Interviewer: The target is the single-stranded DNA-binding protein from an unclassified Clostridium, possibly just one domain of it.
Target sequence: MNEVFIIGKIITEVKFNFILKSKHISVSRFKIMTVYDKQEINITAYDEMADYVYVNIKQGNFVMINGYLKNDGVVLKDIEKKII
Starting binder sequence: DKIEKVAKEMFKKALKRAIEIAKKYLGNAKITPTKLKPPAIIQVRQESPKKITITAFQKGKTQELELRKN

Folding the sequences together gives this model.
Amino acid sequence: MNEVFIIGKIITEVKFNFILKSKHISVSRFKIMTVYDKQEINITAYDEMADYVYVNIKQGNFVMINGYLKNDGVVLKDIEKKII
Amino acid sequence: DKIEKVAKEMFKKALKRAIEIAKKYLGNAKITPTKLKPPAIIQVRQESPKKITITAFQKGKTQELELRKN
Repeated sequence: MNEVFIIGKIITEVKFNFILKSKHISVSRFKIMTVYDKQEINITAYDEMADYVYVNIKQGNFVMINGYLKNDGVVLKDIEKKII
Repeated sequence: DKIEKVAKEMFKKALKRAIEIAKKYLGNAKITPTKLKPPAIIQVRQESPKKITITAFQKGKTQELELRKN
């Protein structure tokens, strides 16, 4: 088990694609910049979470994410945005 | 100001959730008392069947909190 929480700002648009259009298997990708250190981290979301972030998450949003740490980024488990 | 206050609020929530995750995996656990300063990144990693660490990363520094199964 290897999970992370990251606090930061969304710095790209959310890019959405179907992996398998006929079965509505989908992926969304975006990048977050951490508070304080300004580290840029790639986030990938699948299926229901991919749909959610595509609809609800915009560049400039301030968020706390929870996800699984992988070799080339983070796979999104949960996200909370805060209106500032 | 507002960003700093929101970041601190999110840190407190993230840490609480990180501890809950660790306790879910370990059951009842002893927590090493350590004051963590608000970071941008918290990692929850299982080190062994009885040990989970919660690590806070900020400015190249790490701070660590340990949970051990009773």
What stands behind the verdicts we're about to discuss?

Designer: Calculation only: the structures are modelled, and every call on binding comes from computed interface scores, not from experiment.

Interviewer: Then the first candidate, built on the starting design: E4Y + I41P. What is it predicted to do to affinity for the target?

Designer: It reduces it, by prediction, so the starting design remains the best design so far. Position 4 is on the binder's first helix, and Y4 still packs against the target's Y36, as E4 does. Position 41 is on the binder's second strand, where I41 packs on the target's I6 and T34. P41 only grazes F5 and I6, and neighbouring A40 loses its backbone hydrogen bond with the target's I7. Proline is rigid and has no backbone NH, so it probably disturbs this strand, though the pair can't be split.

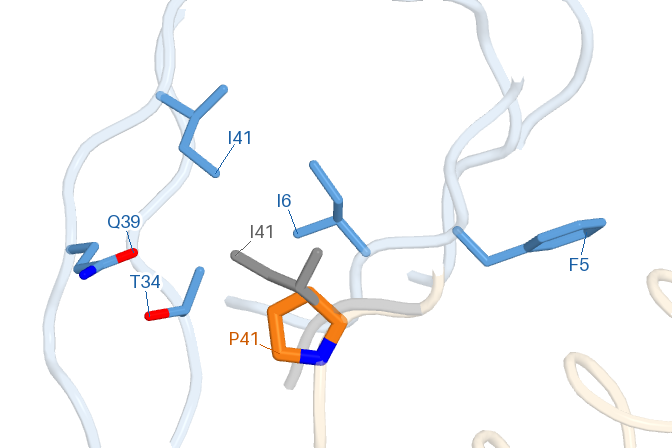
I41P, with the old side chain in gray, the new one in orange and the target's F5, I6, T34, Q39 and I41 in blue. Throughout, dashed lines are the polar contacts of just the one model drawn; the discussion ignores those that don't recur across predictions.

Interviewer: Should R45L + Q58N go into the affinity-maturation round?

Designer: No; it is predicted to undermine binding, and the best design so far stands. R45, on the second strand, merely skims the target's M1 and N2, while L45 packs on N2. On the third strand, Q58 packs against the target's Y36, and the shorter N58 hardly reaches it. One possible reason is that leucine gives up a charge to sit greasily against a polar asparagine, but the shared trial leaves that open.

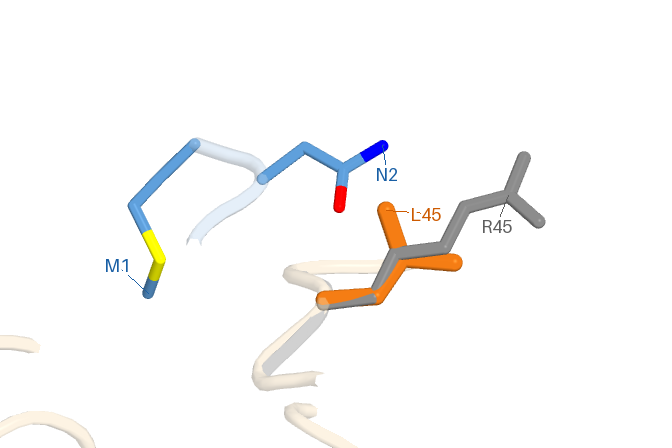
R45L beside the target's M1 and N2.

Interviewer: Suppose someone swaps in I21L + F57Y. Is that a predicted upgrade for binding?

Designer: No, more of a wash in the predictions, and neither substitution is carried forward. I21, on the first helix, packs on the target's E3 and F5; L21 packs on M1 and E3 instead. F57, on the third strand, has no steady contact, and Y57 adds only a brush with D37. Elsewhere R45 gains packing on N2, while E4 loses Y36 and Q46 loses its packing on M1. Isoleucine and leucine are equally large and greasy, which may be why little changes.

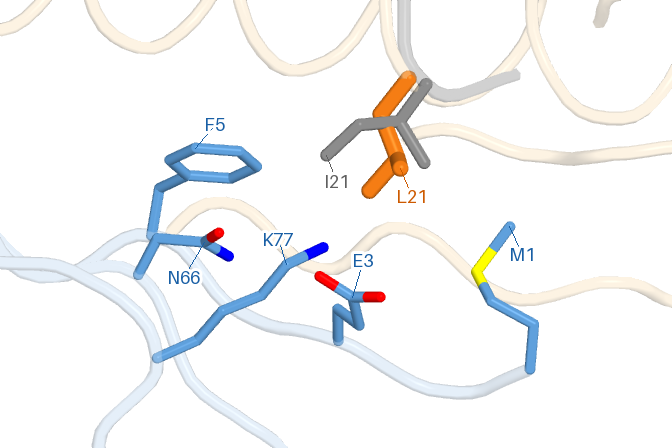
I21L, shown with the target's M1, E3, F5, N66 and K77.

Interviewer: What is K13F + V44H expected to do to affinity?

Designer: Reduce it sharply, according to the model, so the best design so far is unchanged. K13, on the first helix, forms a salt bridge with the target's E80. V44, on the second strand, packs on M1 and shares a backbone hydrogen bond with E3. With both replaced, the model no longer settles on a reliable way for the two proteins to dock, so there are no new contacts to read. Phenylalanine cannot offer E80 a positive charge, and histidine is more polar than valine; either loss could contribute.

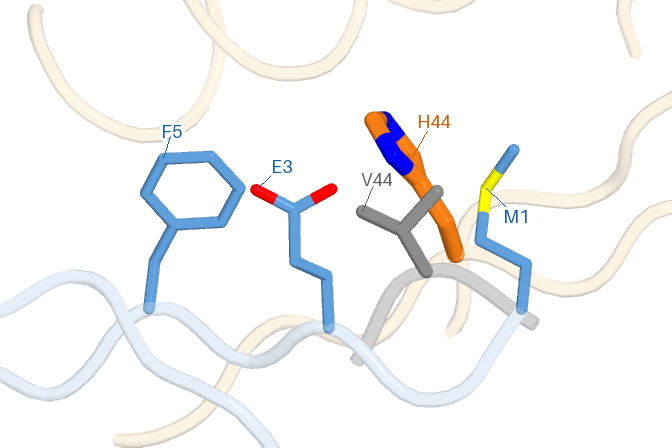
V44H, shown with the target's M1, E3 and F5.

Interviewer: Should P39A + A40G go into the affinity-maturation round?

Designer: Yes; it seems to boost binding, and the predicted gain is large. Both substitutions are carried forward as the best design so far. They sit in the loop before the second strand. A39, like P39, makes only light contact with the target. G40 gives up A40's packing on T34 and V35 but keeps the backbone hydrogen bond with I7. Nearby, A7 now packs on V35 and Y36, and P38 on Y36, while the binder's I41 loses I6 and K59 loses its packing on D37. Smaller, less rigid residues may let the loop settle better, but the trial doesn't say which one matters.

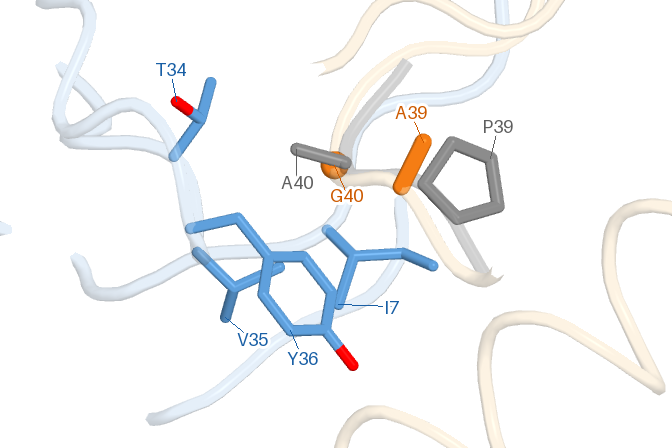
P39A and A40G, near the target's I7, T34, V35 and Y36.

Interviewer: Suppose someone swaps in I3M + V44E. Is that a predicted upgrade?

Designer: No, a downgrade by prediction, and the best design so far stays. I3, near the start of the first helix, just touches the target's I84, whereas M3 packs on both F62 and I84. V44 packs on M1 and F5. E44 keeps M1 and the backbone hydrogen bond with E3 but loses F5. F11 and I42 pick up packing on I7 and F5, respectively. The likelier problem is a charged side chain where a greasy one meets F5, though I3M is not cleared.

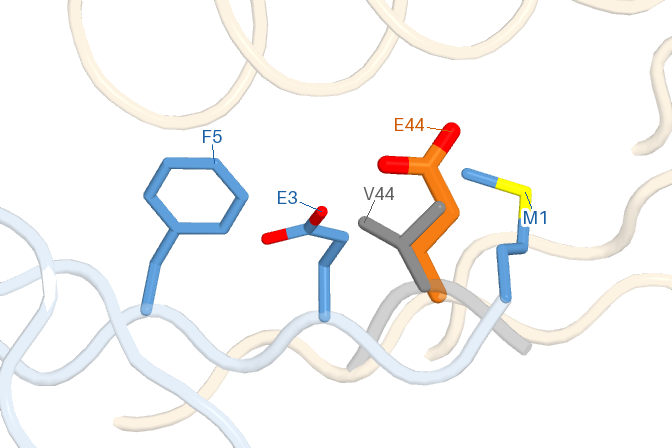
V44E, shown with the target's M1, E3 and F5.

Interviewer: What is A7G + Q58N predicted to do to affinity?

Designer: Leave it about where it is, so neither is carried forward. A7, on the first helix, packs on the target's V35 and Y36; G7, with no side chain to speak of, only grazes that area. N58 again loses Q58's packing on Y36, and E4 loses both its hydrogen bond and its packing there. Apparently the design can spare several contacts around Y36. N58 is also in the losing pair with R45L, so this result makes R45L the stronger suspect there, without proving it.

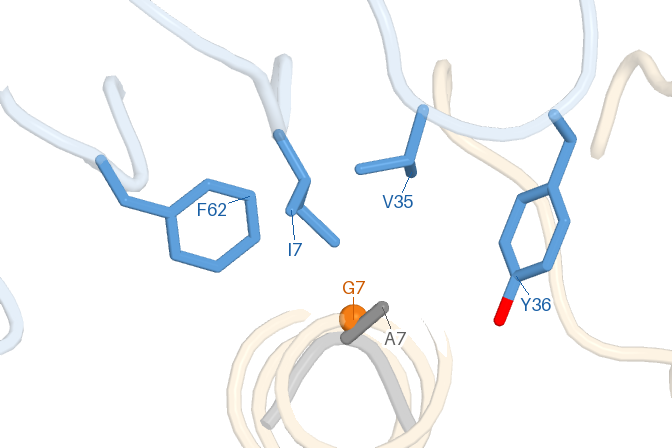
A7G, shown with the target's I7, V35, Y36 and F62.

Interviewer: Should M10L + Q58R go into the affinity-maturation round?

Designer: Yes; it is expected to improve binding, by a plain margin. Both join P39A and A40G in the best design so far. M10, on the first helix, packs on the target's I7, F62, V63, M64 and K82; L10 keeps I7, F62 and M64. R58 packs on Y36, as Q58 does, and A7 lets go of Y36. There are fewer contacts overall, so counting them doesn't explain the gain. Leucine is less flexible than methionine, which may help, but the two substitutions can't be separated.

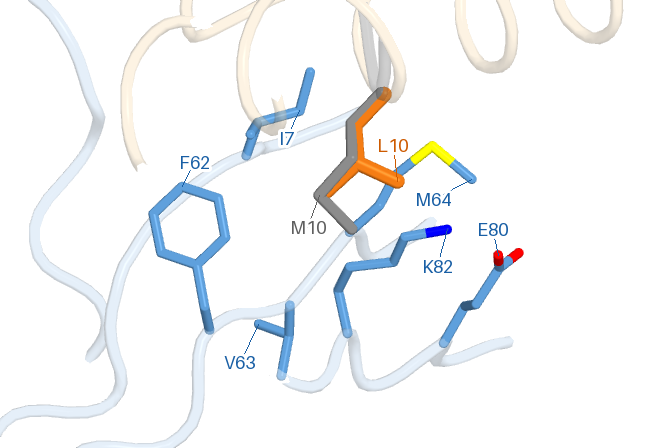
M10L, shown with the target's I7, F62, V63, M64, E80 and K82.

Interviewer: Suppose someone swaps in I42M + G60A. Is that a predicted upgrade?

Designer: No, a downgrade by prediction; the best design so far stays put. On the second strand, I42 makes a backbone hydrogen bond with the target's F5. M42 keeps it and also packs on F5, while F11 gains I7. In the loop near the binder's end, A60 loses G60's faint touch on D37. These contacts don't explain the drop.

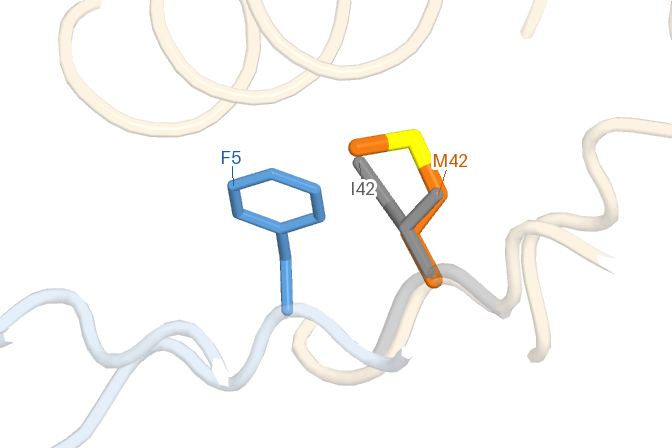
I42M beside the target's F5.

Interviewer: What is I3T + A39S predicted to do to affinity?

Designer: Leave it alone, more or less, so neither is carried forward. T3 still packs on the target's F62, as I3 does, and S39 makes the same passing contacts with I7, V35 and Y36 as A39. Both changes add a small polar group without altering the contact pattern, which fits a flat result.

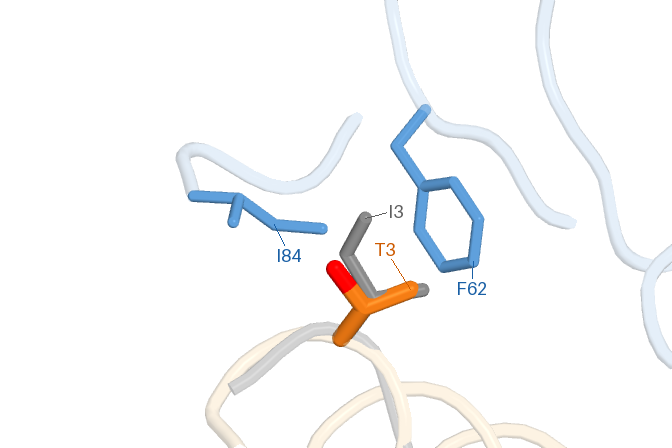
I3T, shown with the target's F62 and I84.

Interviewer: Should A14Y + P38S go into the affinity-maturation round?

Designer: No; it seems to undermine binding badly, in the model's view, and the best design so far remains. A14, on the helix, packs on the target's F5 and M64. Y14 keeps both, and its side chain adds a hydrogen bond to the backbone of I65. S38, in the loop, keeps P38's packing on Y36 and gains a hydrogen bond to it. Yet E4 loses its hydrogen bond to Y36, E9 its salt bridge with K82, and K13 its packing on E80. Tyrosine is far bulkier than alanine, so it may push the helix out of place; P38S could also share the blame.

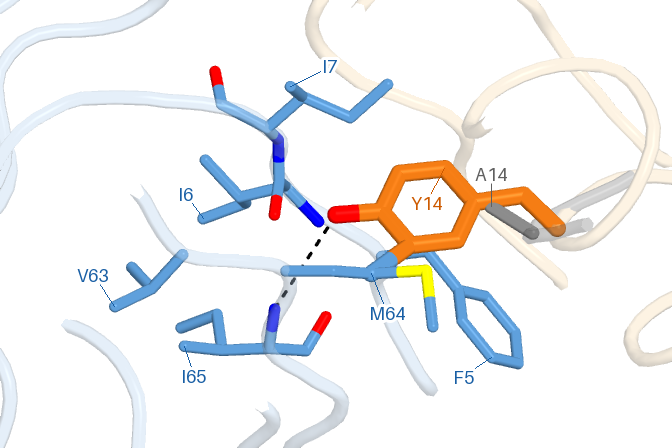
A14Y, shown with the target's F5, I6, I7, V63, M64 and I65.

Interviewer: Suppose someone swaps in A7L + K59R. Is that a predicted upgrade?

Designer: No, a predicted downgrade, with nothing carried forward. A7 packs on the target's V35, and L7 adds F62. But I3 loses F62, L10 loses M64 and E9 loses its salt bridge with K82. In the loop, R59 keeps the hydrogen bond that K59's backbone makes to D37, so little changes there. The larger leucine may be crowding its helix neighbours.

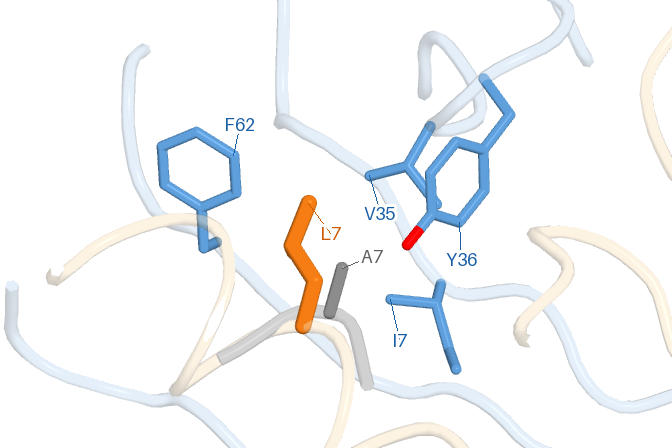
A7L, shown with the target's I7, V35, Y36 and F62.

Interviewer: What is G40A + R58N predicted to do to affinity?

Designer: Leave it about the same, so G40 and R58 stay in the best design so far. A40 keeps the backbone hydrogen bond with the target's I7 and regains packing on T34 and V35. N58 loses R58's packing on Y36, E4 lets go of Y36 too, and the binder's I41 loses the target's I41. K59 regains D37. Gains and losses may offset each other, and alanine's small size appears tolerable at position 40.

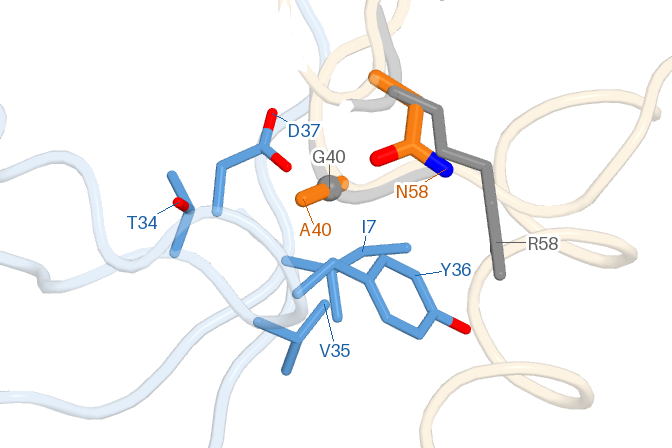
G40A and R58N, near the target's I7, T34, V35, Y36 and D37.

Interviewer: Should Y25L + I42Y go into the affinity-maturation round?

Designer: No; it is predicted to weaken binding greatly, and the best design so far holds. At the helix's far end, L25 still packs on the target's M1, as Y25 does. Y42 keeps the backbone hydrogen bond with F5 and adds packing on it. The only listed loss is I52's contact with M1, too little to account for so large a drop. Tyrosine's bulk on the strand is one possible cause.

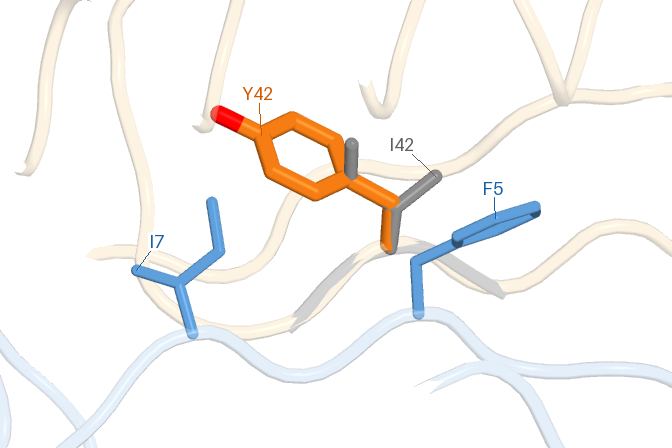
I42Y, shown with the target's F5 and I7.

Interviewer: Suppose someone swaps in E9D + I42V. Is that a predicted upgrade?

Designer: No, roughly a wash by prediction, and neither is carried forward. E9, on the helix, forms a salt bridge with the target's K82; D9 has the same charge on a shorter side chain and makes no steady contact. V42 keeps the backbone hydrogen bond with F5. A14 loses M64 and V44 loses F5. The E9 salt bridge seems dispensable here, unless I42V is quietly compensating.

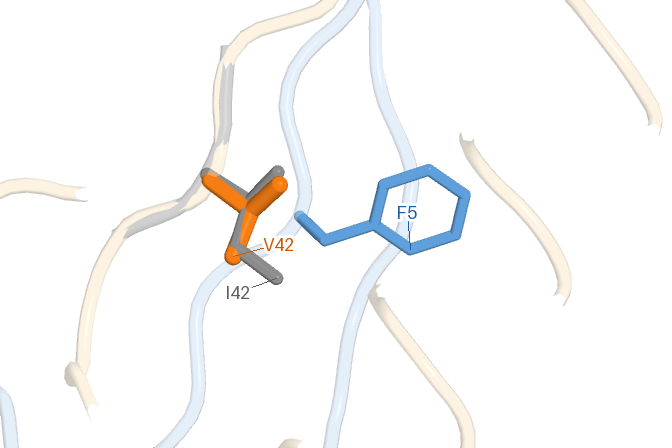
I42V beside the target's F5.

Interviewer: And I3V + G40F: what is that predicted to do to affinity?

Designer: Reduce it heavily; the best design so far is kept. V3 packs on the target's V35, F62 and I84, more than I3 manages. F40 keeps the backbone hydrogen bond with I7 and packs on I7, V35 and Y36. Meanwhile A7 loses V35, P38 loses Y36 and the binder's I41 loses the target's I41. A large aromatic ring in this tight loop probably displaces its neighbours, though I3V is not ruled out.

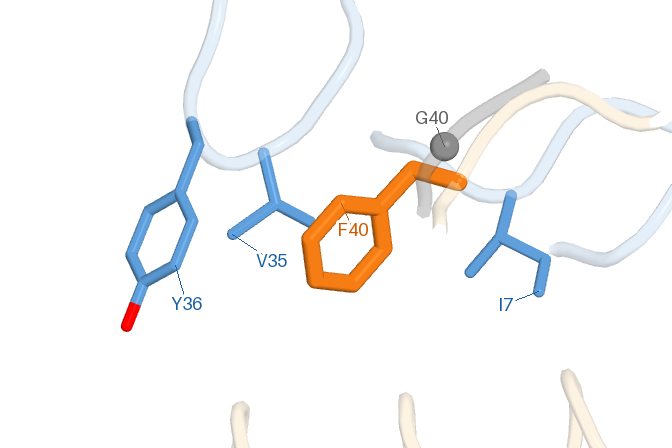
G40F, shown with the target's I7, V35 and Y36.

Interviewer: Which design finishes on top?

Designer: The starting design with M10L + P39A + A40G + Q58R, predicted to bind far better than the start.
Final binder sequence: DKIEKVAKELFKKALKRAIEIAKKYLGNAKITPTKLKPAGIIQVRQESPKKITITAFRKGKTQELELRKN

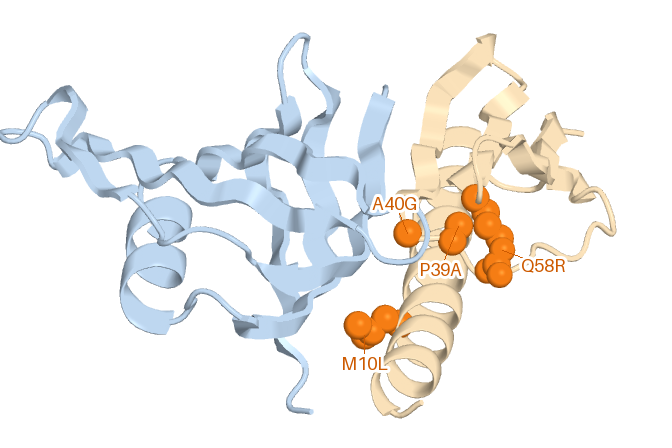
The whole final complex, with the target in pale blue, the binder in pale orange and the side chains that differ from the start as orange spheres.

Interviewer: So what does this target want from a binder?

Designer: The predictions favor a strand laid along the target's first strand, with a helix packed beside it. On the binder's strand, G40, I42, V44 and Q46 share backbone hydrogen bonds with the target's I7, F5, E3 and M1. Position 44 appears to want a small greasy side chain facing M1 and F5, since both pairs that put a polar or charged one there lose. Position 42 accepts valine, while the pairs bringing methionine or tyrosine lose. Proline at 41 is best avoided.

On the helix, L10 meets I7, F62 and M64 with a greasy side chain, and A14 and A18 fit small residues against F5. Position 7 tolerates glycine, but leucine there, like tyrosine at 14, appears only in losing pairs. K13 and R17 offer positive charge to the acidic E80 and D78; the one pair that removes K13's charge fares very badly, while R17 is never tested.

The loop at 39 and 40 favors small residues: alanine or serine at 39, glycine or alanine at 40, and no bulky ring. Position 3 is forgiving enough to take threonine, and contact with Y36 from position 58 looks useful but not essential. Because every candidate pairs two substitutions, these remain leanings rather than rules. The broadest lesson is that added contacts don't guarantee a better prediction: several larger side chains touch more of the target and still lose.